# Antibody mutations at the YgiN interface

The target is the quinol monooxygenase YgiN, from the Terrabacteria group: MLIIAGSLRVAPEDRDGYVASLDNLIRTTRAKPGCLDFVIAADPVDPGRVNLLERWESEELLAAHQATADVPEPVTEILTDTVRKYSIASVGPVF

The starting antibody Fv, with each chain numbered sequentially: VH: QVQLVQSGAEVKKPGSSVKVSCKASGYTSDKYIISWVRQAPGQGLEYLGYINIEDGKTNYNDKFKGRVTITADKSTSTAYMELSSLRSEDTAVYYCARAVPFLFKYFVDVWGQGTMVTVSS VL: DVVMTQSPLSLPVTLGQPASISCRSSQSIKNGGRGNQLYWFQQRPGQSPRRLIYKISKRSSGVPDRFSGSGSGTDFTLKISRVEAEDVGVYYCMQIYNLIWTFGQGTKLEIK

Modelled complex:
Amino acid sequence: MLIIAGSLRVAPEDRDGYVASLDNLIRTTRAKPGCLDFVIAADPVDPGRVNLLERWESEELLAAHQATADVPEPVTEILTDTVRKYSIASVGPVF
Amino acid sequence: QVQLVQSGAEVKKPGSSVKVSCKASGYTSDKYIISWVRQAPGQGLEYLGYINIEDGKTNYNDKFKGRVTITADKSTSTAYMELSSLRSEDTAVYYCARAVPFLFKYFVDVWGQGTMVTVSS
Amino acid sequence: DVVMTQSPLSLPVTLGQPASISCRSSQSIKNGGRGNQLYWFQQRPGQSPRRLIYKISKRSSGVPDRFSGSGSGTDFTLKISRVEAEDVGVYYCMQIYNLIWTFGQGTKLEIK
Repeated sequence: MLIIAGSLRVAPEDRDGYVASLDNLIRTTRAKPGCLDFVIAADPVDPGRVNLLERWESEELLAAHQATADVPEPVTEILTDTVRKYSIASVGPVF
Repeated sequence: QVQLVQSGAEVKKPGSSVKVSCKASGYTSDKYIISWVRQAPGQGLEYLGYINIEDGKTNYNDKFKGRVTITADKSTSTAYMELSSLRSEDTAVYYCARAVPFLFKYFVDVWGQGTMVTVSS
Repeated sequence: DVVMTQSPLSLPVTLGQPASISCRSSQSIKNGGRGNQLYWFQQRPGQSPRRLIYKISKRSSGVPDRFSGSGSGTDFTLKISRVEAEDVGVYYCMQIYNLIWTFGQGTKLEIK
């Protein structure tokens, strides 16, 4: 299992338009085999911040998604990007 | 807004080296690629190589293997391309260009103004 | 190694008439994903290249809608529906694969 997570920063005045431009990517990706979660969302407290989270069952299913996804060019400049891929060693209850 | 500004024109002798700079301005992320391309007079565009600013990894066109070195200084947001053992056929305009990532794709978005390098005896 | 072949290499056009430039790749280009990406660049006389089209058919911001890109597999086309004086220059197709750039030879568009 894999997690892709982090945040992006854009100009605050452009953030909501940027997030809205990703609706189709979000809908199509959530329907793909092996997509357990796919989130790109405005941060509730930092007006320039966009949060990203993806969970994928396997490298193979992530690679299949990446081979076919229609990723749009960002409609505004991305000023910072902390997004990374994490391989998950184990999954268990929070407690 | 986002700009790539290159160093000025150079006149060089055969057998010497040239180092062209490319300063990025208007953004703060280190998540980008600088690619280098040249254009000989009256000729098309030719890829030289790239540097990934985030991790410092490079790739070079095999045609130039051993003669091209691409480096970067994150503190000044400047990439460099050095071409050694210069020949007259290396006379060209040298461009840098930026590619920025979104998700897992890189998008080419801006070119530098070009640097004329003339190699003559 | 990928080879990108453009035709024609020289394209004289009357103002107001359509123009069409072909680009053929030696390898199939997949639209979207991690696969190959196809670009079209314009280089006006004395200027740096400028991105016109990315992802085969997407116009860059500020590019007039008289420019359109199409194609699939190995065959791609840039069309200008009505050529204007400002369109004079050289047009390049380019593929990116694994961050490596491969250019076509260029097509010089001139007003006759």

All structures and binding effects here are computed predictions, not experimental measurements.

## 1. Heavy-chain S29 and F104

Heavy-chain S29 grazes target L79, T80 and D81, while F104 rests against target Q66, A69 and V71. Does a mutant with S to N at position 29 and F to H at position 104 outperform the start?

Yes, it is predicted to, and it becomes the parent. N29 hydrogen-bonds to the target's I78 backbone and H104 to its Q66, while heavy-chain R98 gains a salt bridge to target E77. Better polar pairing may explain the gain, though neither mutation is tested alone.

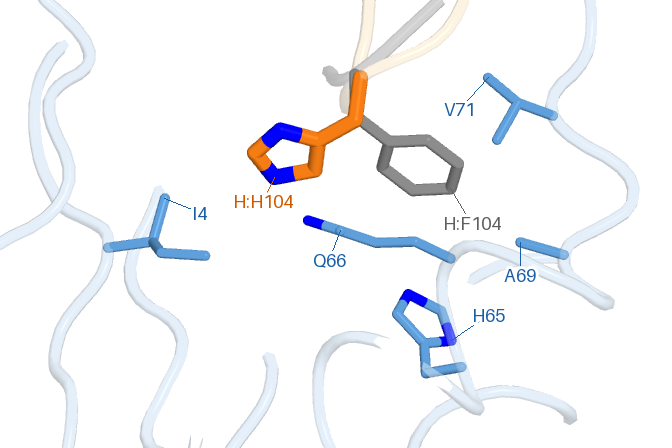
Heavy-chain F to H at position 104, old side chain gray and new orange, with target I4, H65, Q66, A69 and V71 in blue. These views use one predicted model apiece and draw its polar contacts as dashes; the description keeps to bonds found in a majority of the models.

## 2. Heavy-chain F107

Heavy-chain F107 lies along target V71, P72, E73 and P74. How does F to N at position 107 affect binding?

Predicted binding strength decreases, so the parent stays. N107 makes no lasting target contact, probably because a small amide cannot cover this largely nonpolar loop as the ring does.

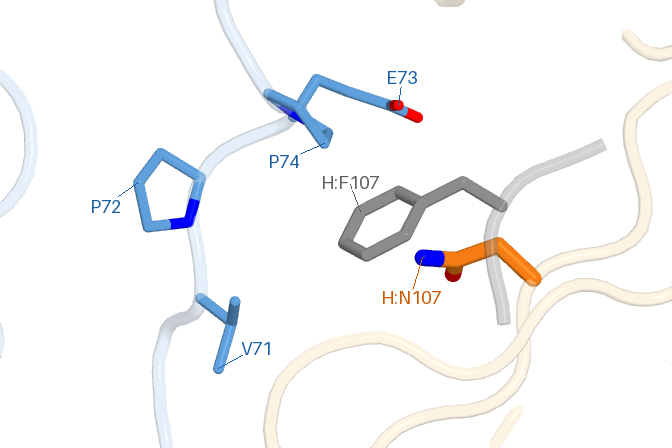
Heavy-chain F to N at position 107, beside target V71 through P74.

## 3. Heavy-chain L103 and K105

Heavy-chain L103 touches target L25 and V71; K105 also touches V71 and hydrogen-bonds to the target's Q66 backbone. Do L to W at position 103 and K to V at position 105 help or hurt?

Neither, in the prediction, and the pair is dropped. W103 reaches target L25, F38, I40 and L52 and hydrogen-bonds to E54. V105 keeps the V71 contact but loses the backbone bond, so gains and losses may cancel.

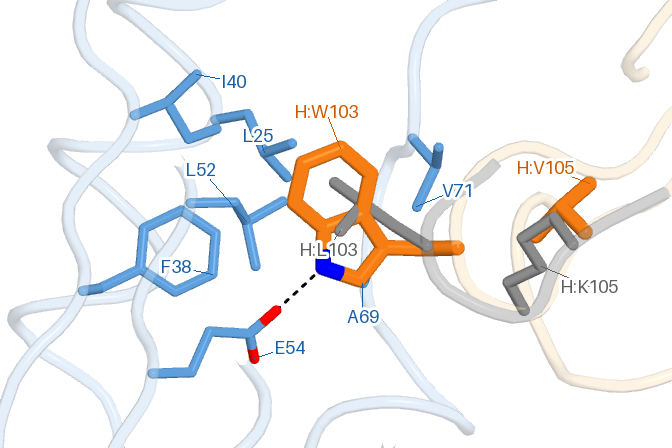
Heavy-chain L to W at position 103 and K to V at position 105, with target L25, F38, I40, L52, E54 and V71.

## 4. Heavy-chain L103 and light-chain G32

Heavy-chain L103 meets target L25 and V71, and light-chain G32 brushes target A67. Does combining L to A at position 103 with G to Y at position 32 beat the parent?

No, it is predicted to fall far short and is discarded. No reliable bound structure emerges. Alanine may leave a hydrophobic gap, or tyrosine may strain the light-chain loop.

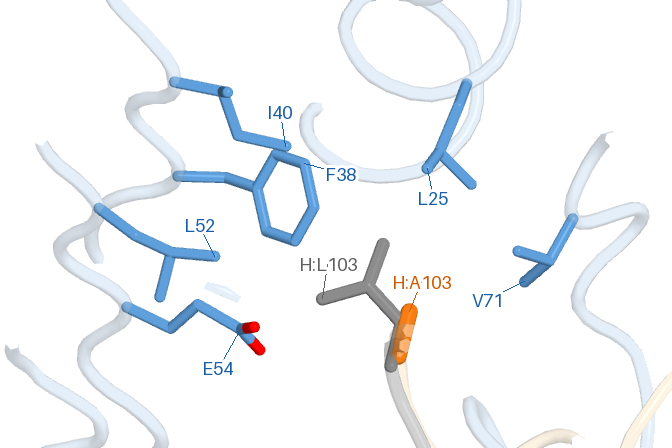
Heavy-chain L to A at position 103, with target L25, I40 and V71.

## 5. Heavy-chain Y27 and F107

Heavy-chain Y27 leans on target E77, and F107 covers target V71 through P74. What do Y to L at position 27 and F to D at position 107 do to binding?

Computed binding strength drops sharply, and the parent stands. The mutant cannot be placed with confidence. Swapping a ring for a negative charge near target E73 is a plausible cause, though L27 may contribute.

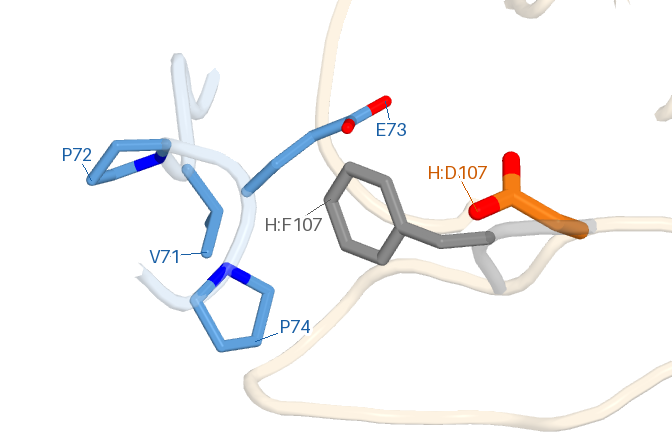
Heavy-chain F to D at position 107, beside target V71 through P74.

## 6. Heavy-chain K31

Heavy-chain K31 forms a salt bridge with target D81 and hydrogen-bonds to the V83 backbone, close to the target's positive R84. Does K to D at position 31 help or hurt?

It hurts predicted binding badly, so lysine stays. The bound arrangement becomes uncertain. Aspartate would likely forfeit both bonds and repel D81, outweighing any attraction to R84.

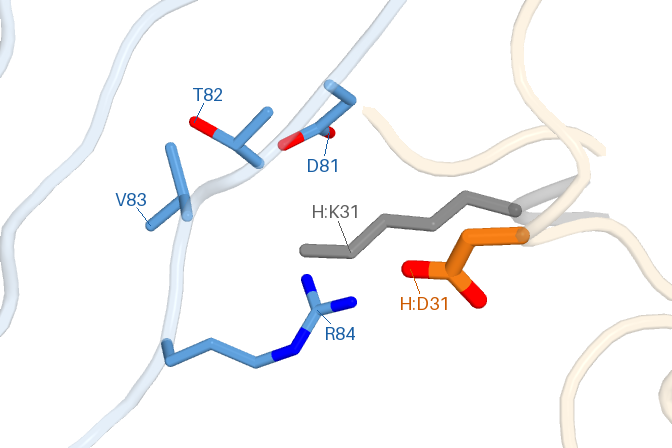
Heavy-chain K to D at position 31, overlaid on the parent's pose beside target D81 through R84.

## 7. Heavy-chain D109 and light-chain K55

Heavy-chain D109 sits near the like-charged target E77. Light-chain K55 pairs with target D70 and hydrogen-bonds to the V71 backbone. Does a mutant with D to E at position 109 and K to R at position 55 outperform the parent?

No, it is predicted to underperform and is set aside. R55 keeps both interactions and adds a bond to the target's A69 backbone, while E109 has no stable contact. Heavy-chain R98 loses its bridge to E77, but the contacts offer no clear explanation.

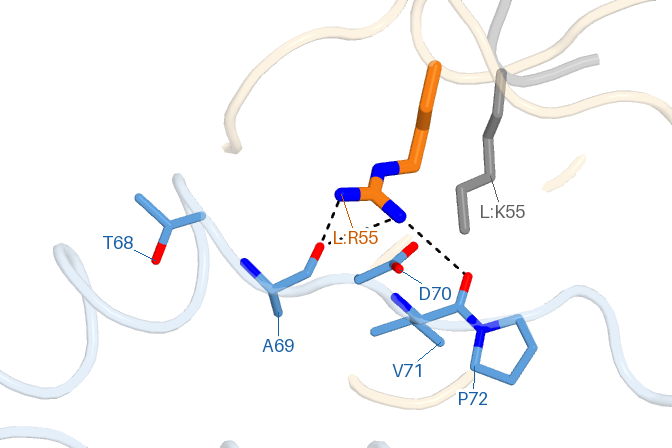
Light-chain K to R at position 55, with target A69, D70 and V71.

## 8. Light-chain G32 and K55

Light-chain G32 skims target A67, and K55 bonds to target D70 and V71. How do G to I at position 32 and K to N at position 55 affect binding?

Modelled binding strength is about unchanged, and neither is kept. I32 finds no steady partner, N55 only grazes target A69 and D70, and heavy-chain R98 again loses its bridge. New hydrogen bonds may compensate, from heavy-chain H104 to target E54 and from light-chain Y54 to the target's E73 backbone.

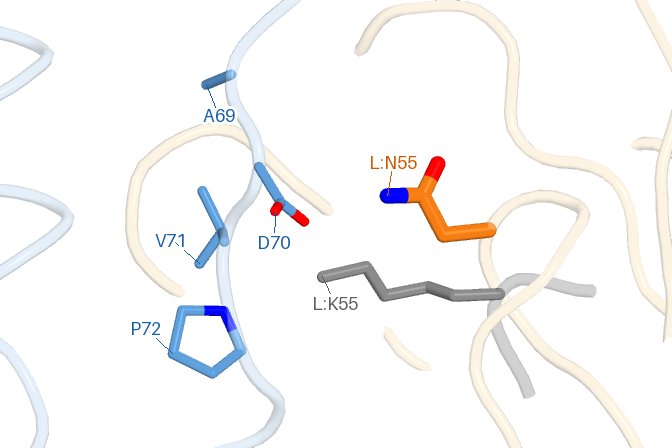
Light-chain K to N at position 55, beside target A69 through P72.

## 9. Heavy-chain F102

Heavy-chain F102 nestles among target Y18, L22, V71 and P74. Does F to H at position 102 help or hurt?

It helps predicted binding greatly, making this mutant the parent. H102 hydrogen-bonds to target Y18 and the P72 backbone while contacting V71, P74 and I78. Neighbouring heavy-chain L103 picks up target L22 and I40. Histidine seems to preserve ring packing while satisfying polar groups that phenylalanine cannot.

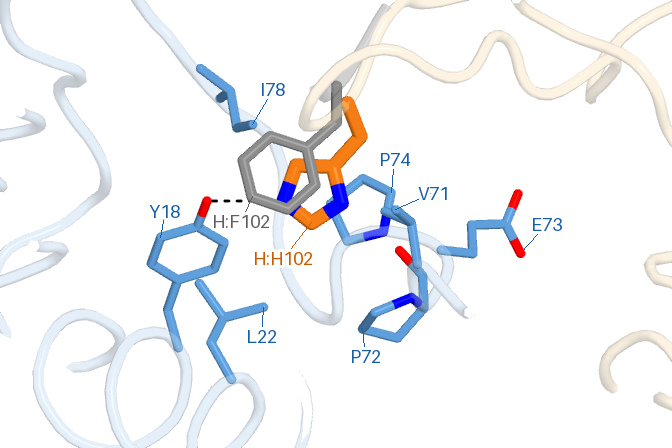
Heavy-chain F to H at position 102, with target Y18, L22, V71, P72, P74 and I78.

## 10. Heavy-chain T28 and F107

Heavy-chain T28 just reaches target L79, and F107 lies over target V71, P72 and E73. Does pairing T to M at position 28 with F to V at position 107 improve on the parent?

No, it is predicted to do far worse and is dropped. Neither new residue holds a target contact, and heavy-chain N29 loses its bond to target I78. Valine is hydrophobic but probably too short, though methionine may share the blame.

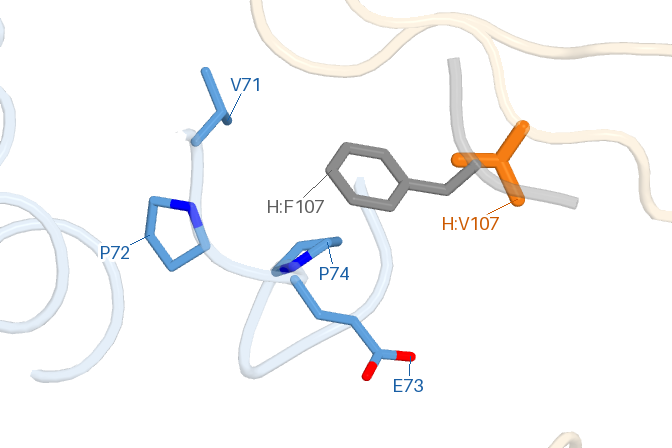
Heavy-chain F to V at position 107, beside target V71 through P74.

## 11. Heavy-chain K31 and F107

Heavy-chain K31 bonds to target D81 and V83, while F107 covers target V71 through E73. What is the impact of K to E at position 31 with F to P at position 107?

Expected binding strength falls steeply, so the parent remains. There is no dependable model of the complex, but repulsion from D81 and loss of the aromatic ring would both fit the earlier single mutations.

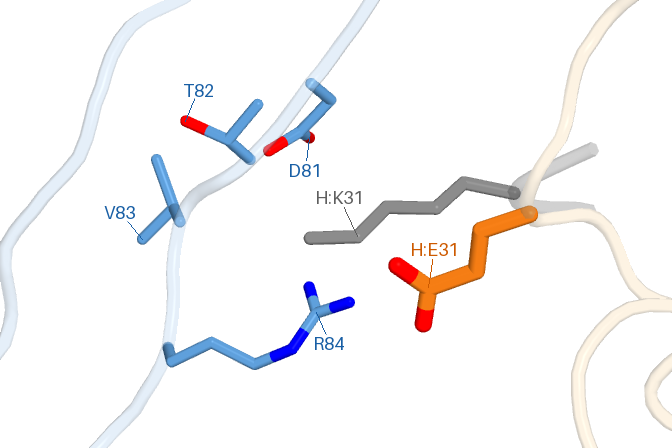
Heavy-chain K to E at position 31, overlaid on the parent's pose beside target D81 through R84.

## 12. Heavy-chain P101 and light-chain I96

Neither heavy-chain P101 nor light-chain I96 consistently touches the target. Do P to Y at position 101 and I to D at position 96 help or hurt?

Together they help predicted binding, and both join the parent. Y101 merely brushes target D81, and D96 has no steady contact. However, light-chain N31 and Y54 gain hydrogen bonds to the target backbone at A67 and E73, respectively. The benefit may be indirect, through altered loop shape.

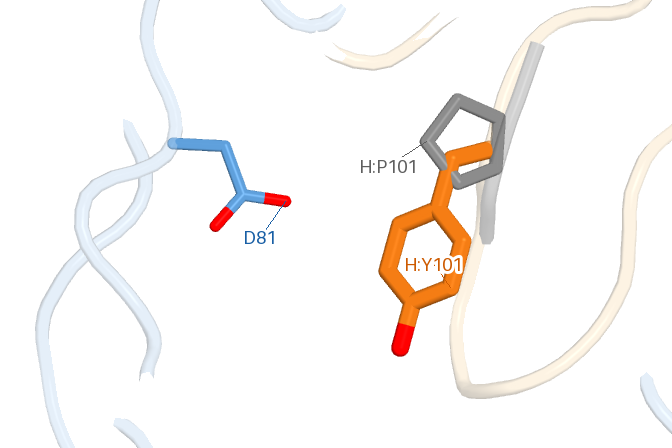
Heavy-chain P to Y at position 101, with target D81.

## 13. Heavy-chain D109 and light-chain N31

Heavy-chain D109 grazes target E73, while light-chain N31 rests on target A67 and hydrogen-bonds to its backbone. Does a mutant with D to N at position 109 and N to W at position 31 outperform the parent?

No, they are predicted to perform alike, so the parent stays. N109 still grazes E73, and W31 contacts A67 without the hydrogen bond. Added packing between heavy-chain H102 and target I78 may offset that loss.

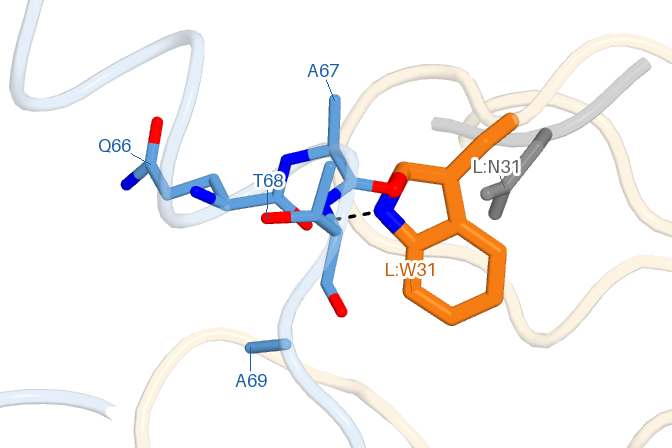
Light-chain N to W at position 31, beside target Q66 through A69.

## 14. Light-chain G33

Light-chain G33 makes only glancing contact with target Q66. How does G to S at position 33 affect binding?

Computed binding strength is essentially unaffected, and glycine is retained. S33 touches Q66 just as lightly, suggesting that its hydroxyl finds nothing useful to do.

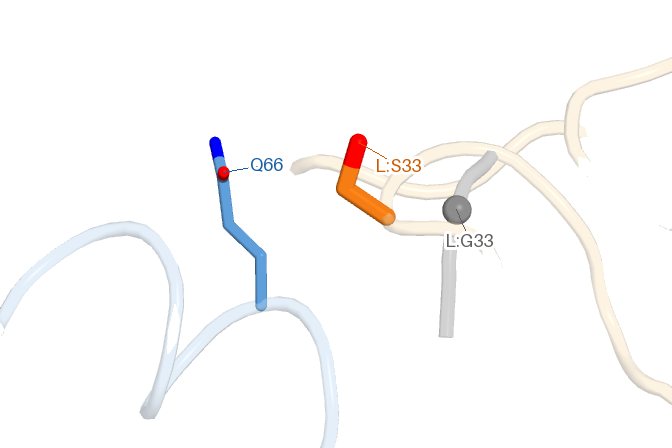
Light-chain G to S at position 33, with target Q66.

## 15. Heavy-chain N29 and H102

Heavy-chain N29 hydrogen-bonds to the target's I78 backbone, and H102 to its Y18 and P72 backbone. Do N to F at position 29 and H to Y at position 102 help or hurt?

They hurt predicted binding severely and are not kept. F29 lies against target L79, T80 and D81, and Y102 still bonds to Y18, but both backbone hydrogen bonds vanish. Extra packing apparently cannot replace them, though the cost of each mutation is unknown.

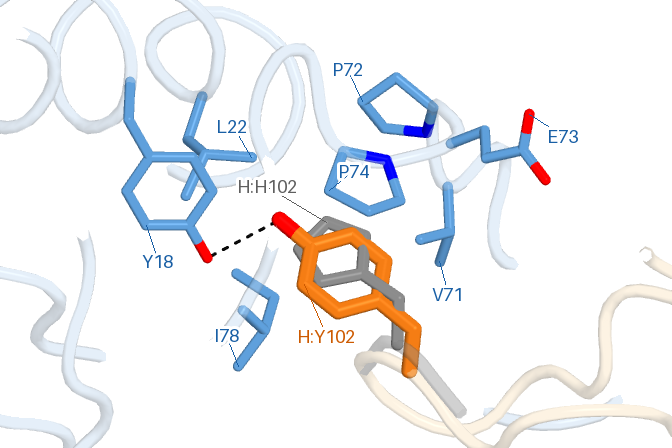
Heavy-chain H to Y at position 102, with target Y18, V71, P72, P74 and I78.

## What YgiN wants from a binder

The best design is mutant 12, predicted to bind far better than the start: VH: QVQLVQSGAEVKKPGSSVKVSCKASGYTNDKYIISWVRQAPGQGLEYLGYINIEDGKTNYNDKFKGRVTITADKSTSTAYMELSSLRSEDTAVYYCARAVYHLHKYFVDVWGQGTMVTVSS VL: DVVMTQSPLSLPVTLGQPASISCRSSQSIKNGGRGNQLYWFQQRPGQSPRRLIYKISKRSSGVPDRFSGSGSGTDFTLKISRVEAEDVGVYYCMQDYNLIWTFGQGTKLEIK

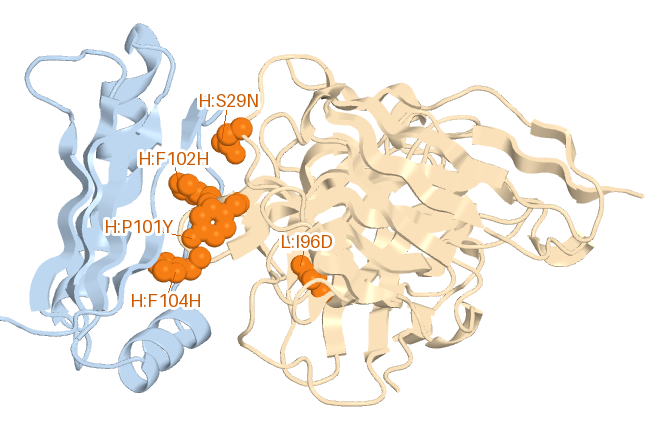
The final complex, with the target pale blue, the binder pale orange and side chains that differ from the start as orange spheres.

Its heavy chain carries S to N at position 29, P to Y at position 101, and F to H at positions 102 and 104. Its light chain carries I to D at position 96.

The predictions favor a heavy chain that combines packing with well-placed polar groups. The clearest cases are histidine at 102 bonding to target Y18 and P72, phenylalanine at 107 covering target V71 through E73, and lysine at 31 facing target D81. Paired mutations also support heavy-chain hydrogen-bonding residues at 29 and 104 and a sizeable hydrophobic one at 103. Light-chain R51, K55 and K58 meet the target's acidic E73 and D70, although K55 appears replaceable.

On the heavy chain, the predictions argue against an acid at 31, a small or polar residue at 107, and trading the backbone hydrogen bonds at 29 and 102 together for larger rings.